Q: The target is the molybdopterin synthase sulfur carrier subunit from Macrococcus canis.

Target sequence: MENNGLVVKEDTIQIIRGDMMKVLYFAHIKAKLDRTEDQFTFAEPITVQQFRNHLYETYPIIQSEKFQIAVNEEFVRDEDIINNQDTVALIPPVSGG

Starting minibinder: QPAIALFIKFNPDANDDETYEALLKDFKEVIEEAREEAKNREEFEELAEELKEELEEYAKKNGLPESLYEFLLYVLERYAEEEEEEEQ

Here is the predicted structure of the unmutated complex.
Amino acid sequence: MENNGLVVKEDTIQIIRGDMMKVLYFAHIKAKLDRTEDQFTFAEPITVQQFRNHLYETYPIIQSEKFQIAVNEEFVRDEDIINNQDTVALIPPVSGG
Amino acid sequence: QPAIALFIKFNPDANDDETYEALLKDFKEVIEEAREEAKNREEFEELAEELKEELEEYAKKNGLPESLYEFLLYVLERYAEEEEEEEQ
């Protein structure tokens, strides 16, 4: 079993720090969760829908929120795949407009 | 000089996937135009800073949701990082 993020070379440690899925929170989601980002690791690639479900289980306070998901700076659909090295952004469409 | 030529009409009340996707696409095209105009990394970084200022003014003028504005800023920074890697 490979150990995620563990490659022992002093110069290369920084390169593999991105082995975890980074999640970015914006606007009122950021405020509700009191954090700007999270890091997650899953045993295998998951769908966007599975990721939404995980977020709602982890943070029930956002279950009523609508937000679009972007993976690596591209909006995605619920059936698309997310990997542990990807960056996932939650973009809620509403600020009262 | 690159200018943000965001021709799509943003309507906060109609916030949907197609509107957000179109704006992201247009913004990425503006960034790519700045990349093509820049003669070197330093010039691109200057253009990127100008794009940041223009995006802020656009967001205020058009009432862009804070989330989308923050996300577009993040995208610009990511493109600047990619340009740096490609030159090295």

A: All structures and outcomes here come from prediction, and none has been measured.

Q: The first variant makes the binder swaps D17N, L68V and E70D. On the target, D17 hydrogen-bonds to Q68 and L68 grazes I91, while E70 contacts F26, hydrogen-bonds to the A27 backbone and forms a salt bridge with K30. How does it fare?

A: It ranks lower than the start, which remains the template. N17 and D70 keep their packing but lose those polar bonds, and other binder contacts with target I91 and A27 disappear. Aspartate may be too short to replace E70, though no swap is tested alone.

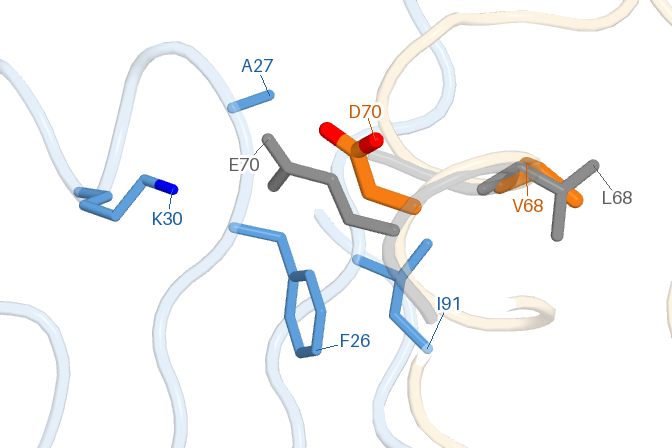
Binder swaps E70D and L68V near target F26, A27, K30 and I91, with old side chains gray, new ones orange and target residues blue. Each close-up shows one of several predicted models, with close polar atoms joined by dashes; the text counts only contacts that most of the models share.

Q: What about S67G, in the binder's third helix? The serine rests against target I91 and P92 and hydrogen-bonds to the P92 backbone.

A: It comes out ahead in the prediction and becomes the template. Glycine gives up the hydrogen bond and only brushes target F26, A27, I91 and P92. Removing the side chain may let the helix settle more comfortably against this nonpolar patch.

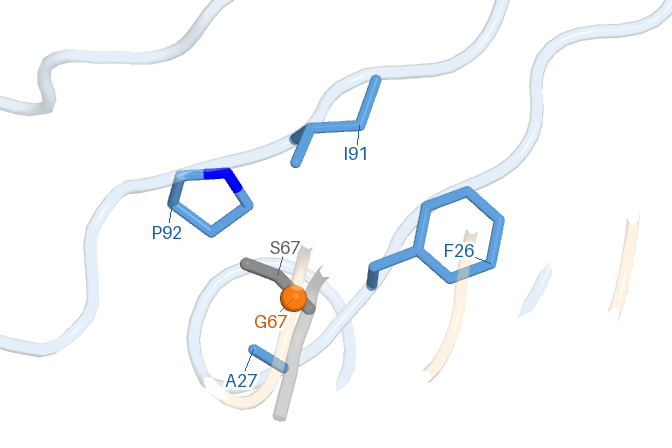
S67G beside target F26, A27, I91 and P92.

Q: Next come N15R, D17E and L68G. Loop residue N15 grazes target P93, D17 bonds to target Q68, and L68 now sits against target I91.

A: This variant ranks far worse and is dropped. The prediction cannot place the binder reliably, so contacts offer no explanation. Another glycine might weaken the helix and remove useful packing, but any of the swaps could be responsible.

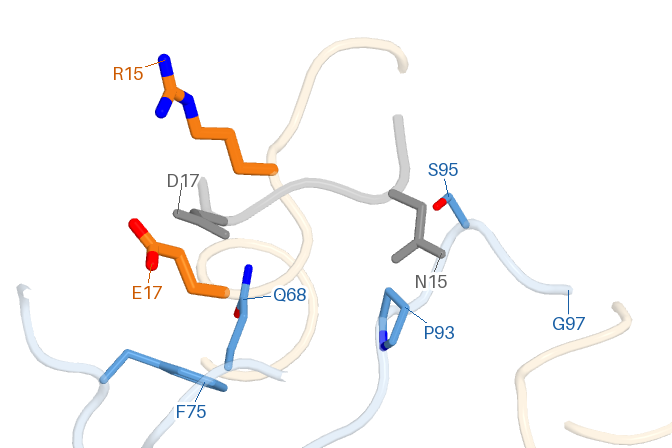
D17E and N15R with target Q68, F75, P93 and S95.

Q: And D17L alone? This first-helix aspartate lies against target Q68 and hydrogen-bonds to it.

A: The modelled interface improves, and L17 joins the template. Leucine contacts target Q68, F75 and R77, while binder E21 gains contact with F75 and a salt bridge to R77. Covering more of this surface with a nonpolar side chain probably outweighs the lost hydrogen bond.

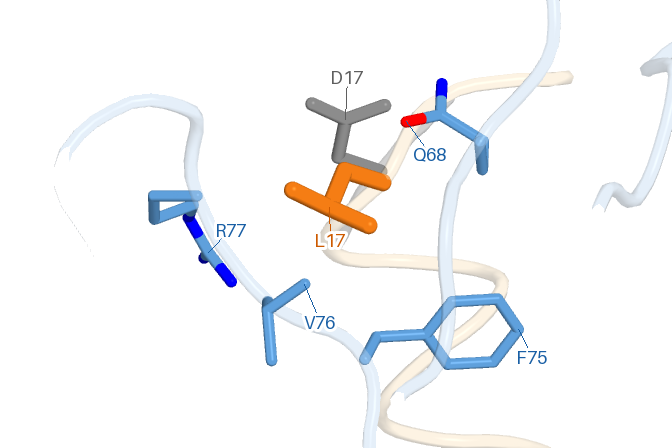
D17L near target Q68, F75, V76 and R77.

Q: What does Y20R do? One turn further along, the tyrosine touches target Q68, F75, I91 and P93 and hydrogen-bonds to the P93 backbone.

A: It underperforms in silico, so the template stands. Arginine keeps the F75 contact and hydrogen-bonds to target Q68 and the P92 backbone, but leaves I91 and P93. A charged group seems a poor match for this largely hydrophobic site.

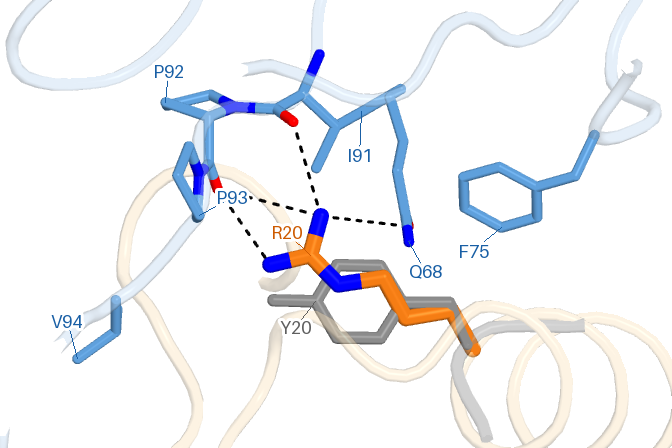
Y20R among target Q68, F75, I91, P92 and P93.

Q: Suppose L17P, Y20F and G67S come together. L17 covers target Q68, F75 and R77, Y20 bonds to target P93, and G67 skims the patch around target P92.

A: The variant comes out behind and is set aside. Of the leucine's partners, proline keeps only Q68, and binder E21 loses its bridge to target R77. F20 loses Q68 and the bond to P93, while S67 regains its bond to P92. Undoing the earlier gains at 17 and 67 could account for this, so phenylalanine's share is unclear.

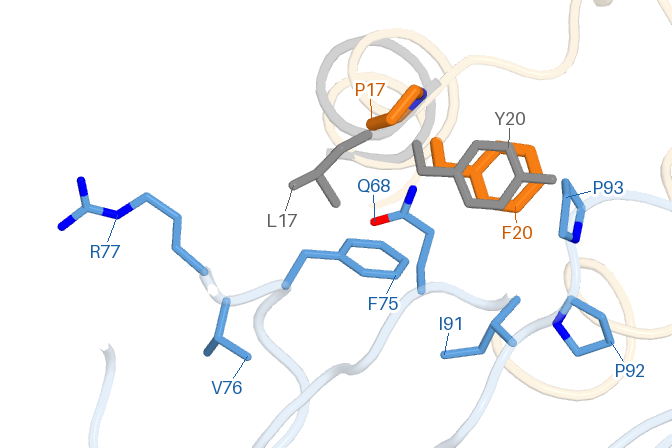
Y20F and L17P near target Q68, F75, R77, I91 and P93.

Q: How about E18D, where the first-helix glutamate only just reaches target R77?

A: The ranking holds level, and E18 stays. Aspartate forms a salt bridge with R77, but such a pair at the edge of an interface may add little when water competes for both charges.

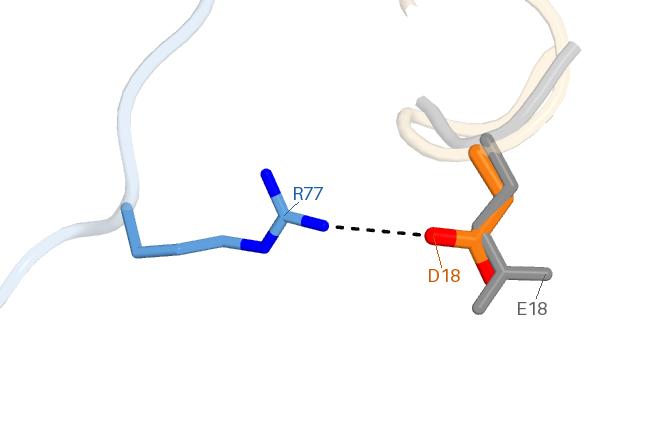
E18D beside target R77.

Q: And D16T, in the loop before that helix? The aspartate has a glancing contact with target Q68.

A: It ranks about the same and is not kept. Threonine makes no lasting contact with the target, suggesting that the original one matters little.

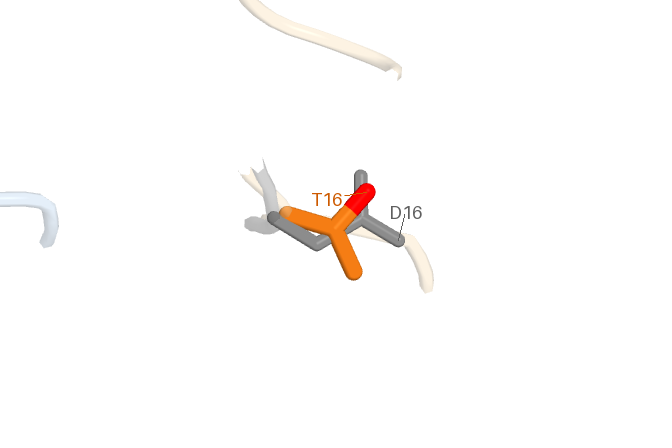
D16T, with no target residue close enough to draw.

Q: E18R reverses the charge of the glutamate that grazes target R77. What happens?

A: The prediction is essentially unchanged, as is the template. Arginine finds no stable partner on the target. With either charge tolerated, position 18 looks peripheral.

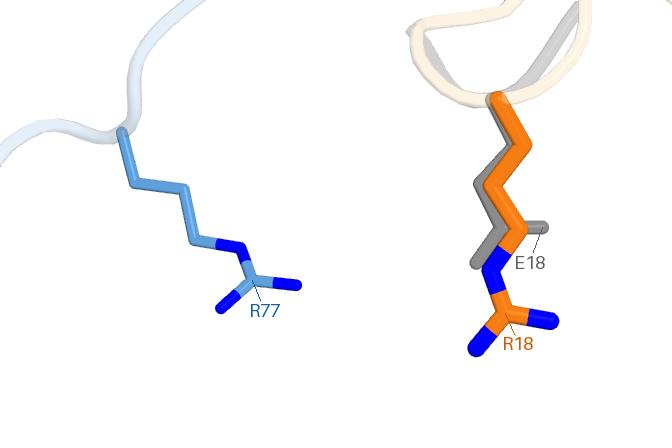
E18R near target R77.

Q: Now take Y20F, E66S and L68D. Y20 spans target Q68, F75, I91 and P93, E66 leans on target A27, and L68 lightly touches target F75 and I91.

A: The modelled interface deteriorates sharply, and the variant is discarded. F20 retains only F75 and I91, while S66 and D68 hardly reach the target. Binder F71 also loses target F75, and binder L17 and E21 lose R77. A charge at 68, beside hydrophobic surface, is a plausible cause, but it is not isolated.

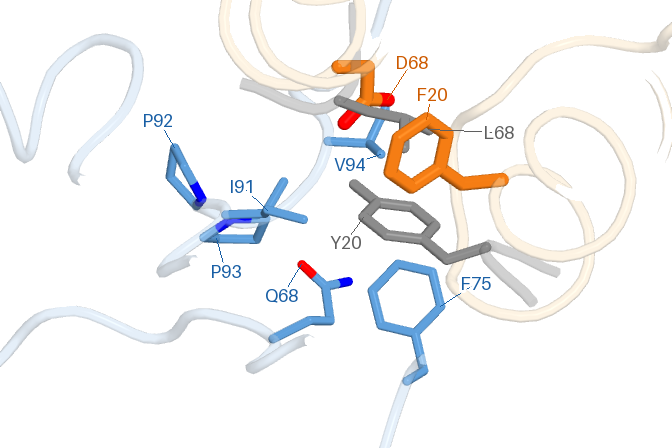
Y20F and L68D near target Q68, F75, I91 and P93.

Q: What of Y20W, which puts a larger ring where tyrosine meets target Q68, F75, I91 and P93?

A: It ties with the template, which keeps its tyrosine. Tryptophan touches the same residues without bonding to the P93 backbone, so nonpolar coverage may matter more than that bond.

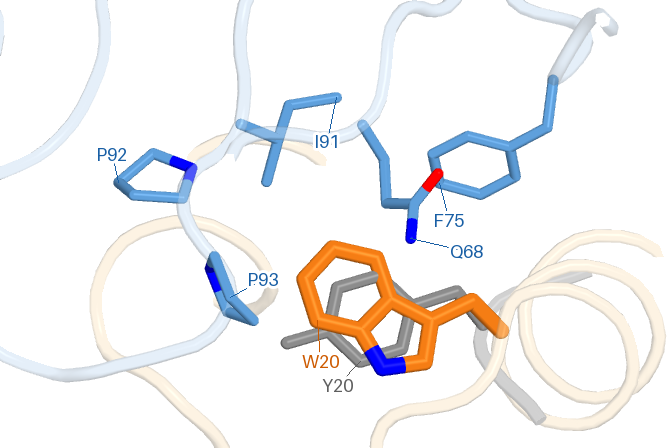
Y20W among target Q68, F75, I91, P92 and P93.

Q: Another variant combines Y20M, E82R and E84R. Y20 fills that same site, while E82 and E84, late in the third helix, have no regular target partner.

A: It outperforms the template in silico, and all three swaps carry forward. M20 fits against target Q68, F75 and I91, R82 forms a salt bridge with target E73, and R84 makes no lasting contact. Binder E66 gains a backbone hydrogen bond to target S95, while binder Y74 lets go of E73. Flexible packing and a complementary charge may both help, but the credit cannot be divided.

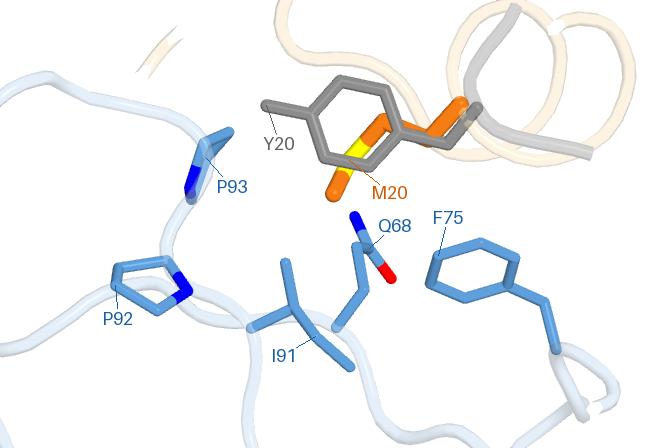
Y20M among target Q68, F75, I91, P92 and P93.

Q: How do E32R, P65A and A80V fare? Only loop residue P65 consistently touches the target, at P93 and V94.

A: They leave the ranking about where it is and are not adopted. Alanine keeps V94 but loses P93, and the other two positions stay off the interface, which may explain the tolerance.

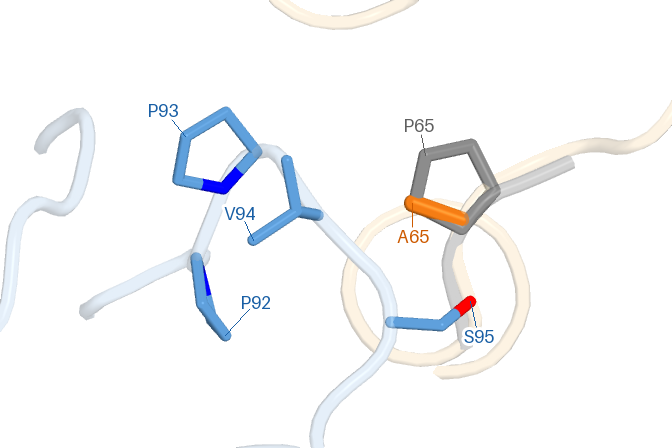
P65A near target P92, P93, V94 and S95.

Q: What about V75I, where the third-helix valine sits against target E73?

A: It comes out even, so valine stays. Isoleucine touches the same glutamate, and its extra carbon apparently finds nothing new.

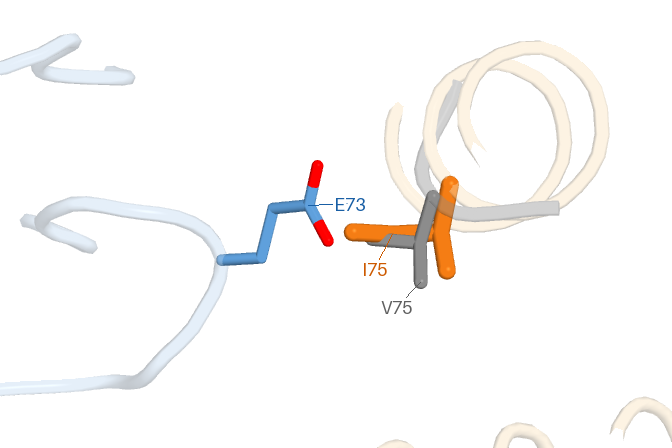
V75I beside target E73.

Q: And E66V? The glutamate contacts target A27 and has a backbone hydrogen bond with target S95.

A: There is no clear shift in rank, and the template is retained. Valine touches both residues without the hydrogen bond, so the position seems not to need a charge.

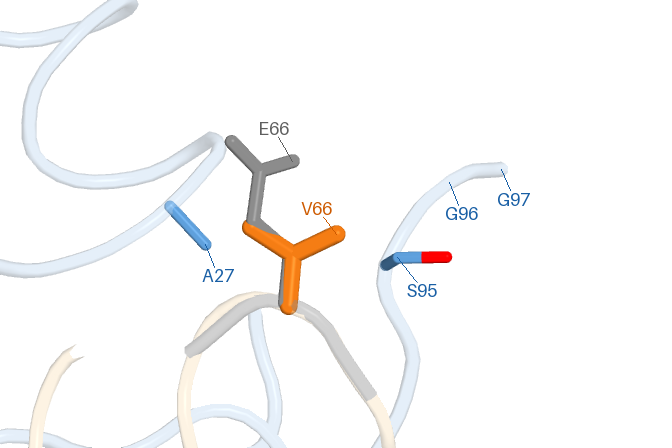
E66V near target A27, S95, G96 and G97.

Q: Consider L24T, L51I and L68M. Binder L24 lies against target F75, L68 against target I91, and L51, in the second helix, is away from the interface.

A: This variant ranks alongside the template without replacing it. T24 only skims target E73 and F75, I51 remains out of contact, and M68 shifts to target F75 and V94. Binder F10 and D16 gain contacts around target P93 and V94 as P65 and E66 lose some, so gains and losses may cancel.

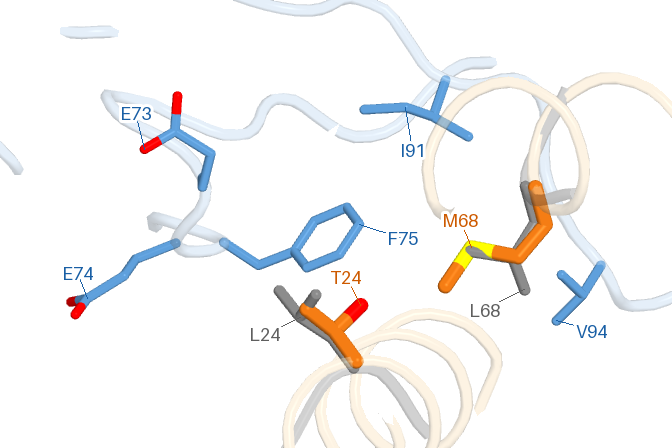
L68M and L24T near target E73, F75, I91 and V94.

Q: Which design is best overall?

A: The one carrying D17L, Y20M, S67G, E82R and E84R. It ranks far higher than the start, and its interface is predicted with confidence.

Final sequence: QPAIALFIKFNPDANDLETMEALLKDFKEVIEEAREEAKNREEFEELAEELKEELEEYAKKNGLPEGLYEFLLYVLERYAEREREEEQ

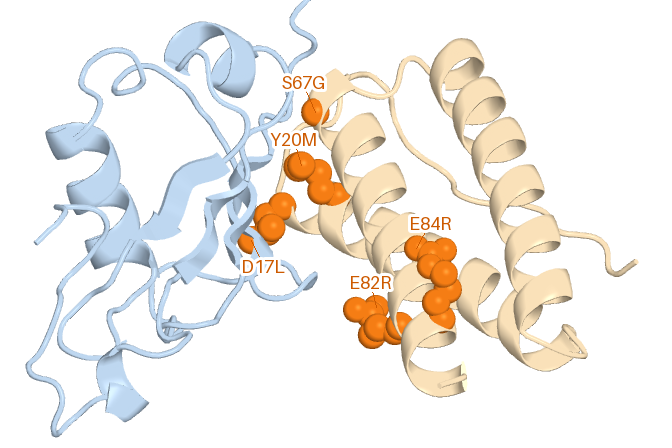
The final complex, with the target pale blue, the binder pale orange and side chains that differ from the start as orange spheres.

Q: What does this target want from a binder?

A: The predictions favor nonpolar coverage of target F26, F75 and I91. Binder F71, never swapped, touches all of these, supported by leucine at 17, methionine, tyrosine or tryptophan at 20, and leucine or methionine at 68. At 67, glycine is preferred to serine.

Around that core, the favored design pairs charges: binder E70 with target K30, binder E21 with target R77, and binder R78 and R82 with target E73. None of these pairs is tested alone, and an added salt bridge from 18 brings no predicted gain.

The predictions argue against arginine at 20. Less certainly, since they appear only in combinations, they also disfavor proline at 17, glycine or aspartate at 68, and shortening E70 to aspartate.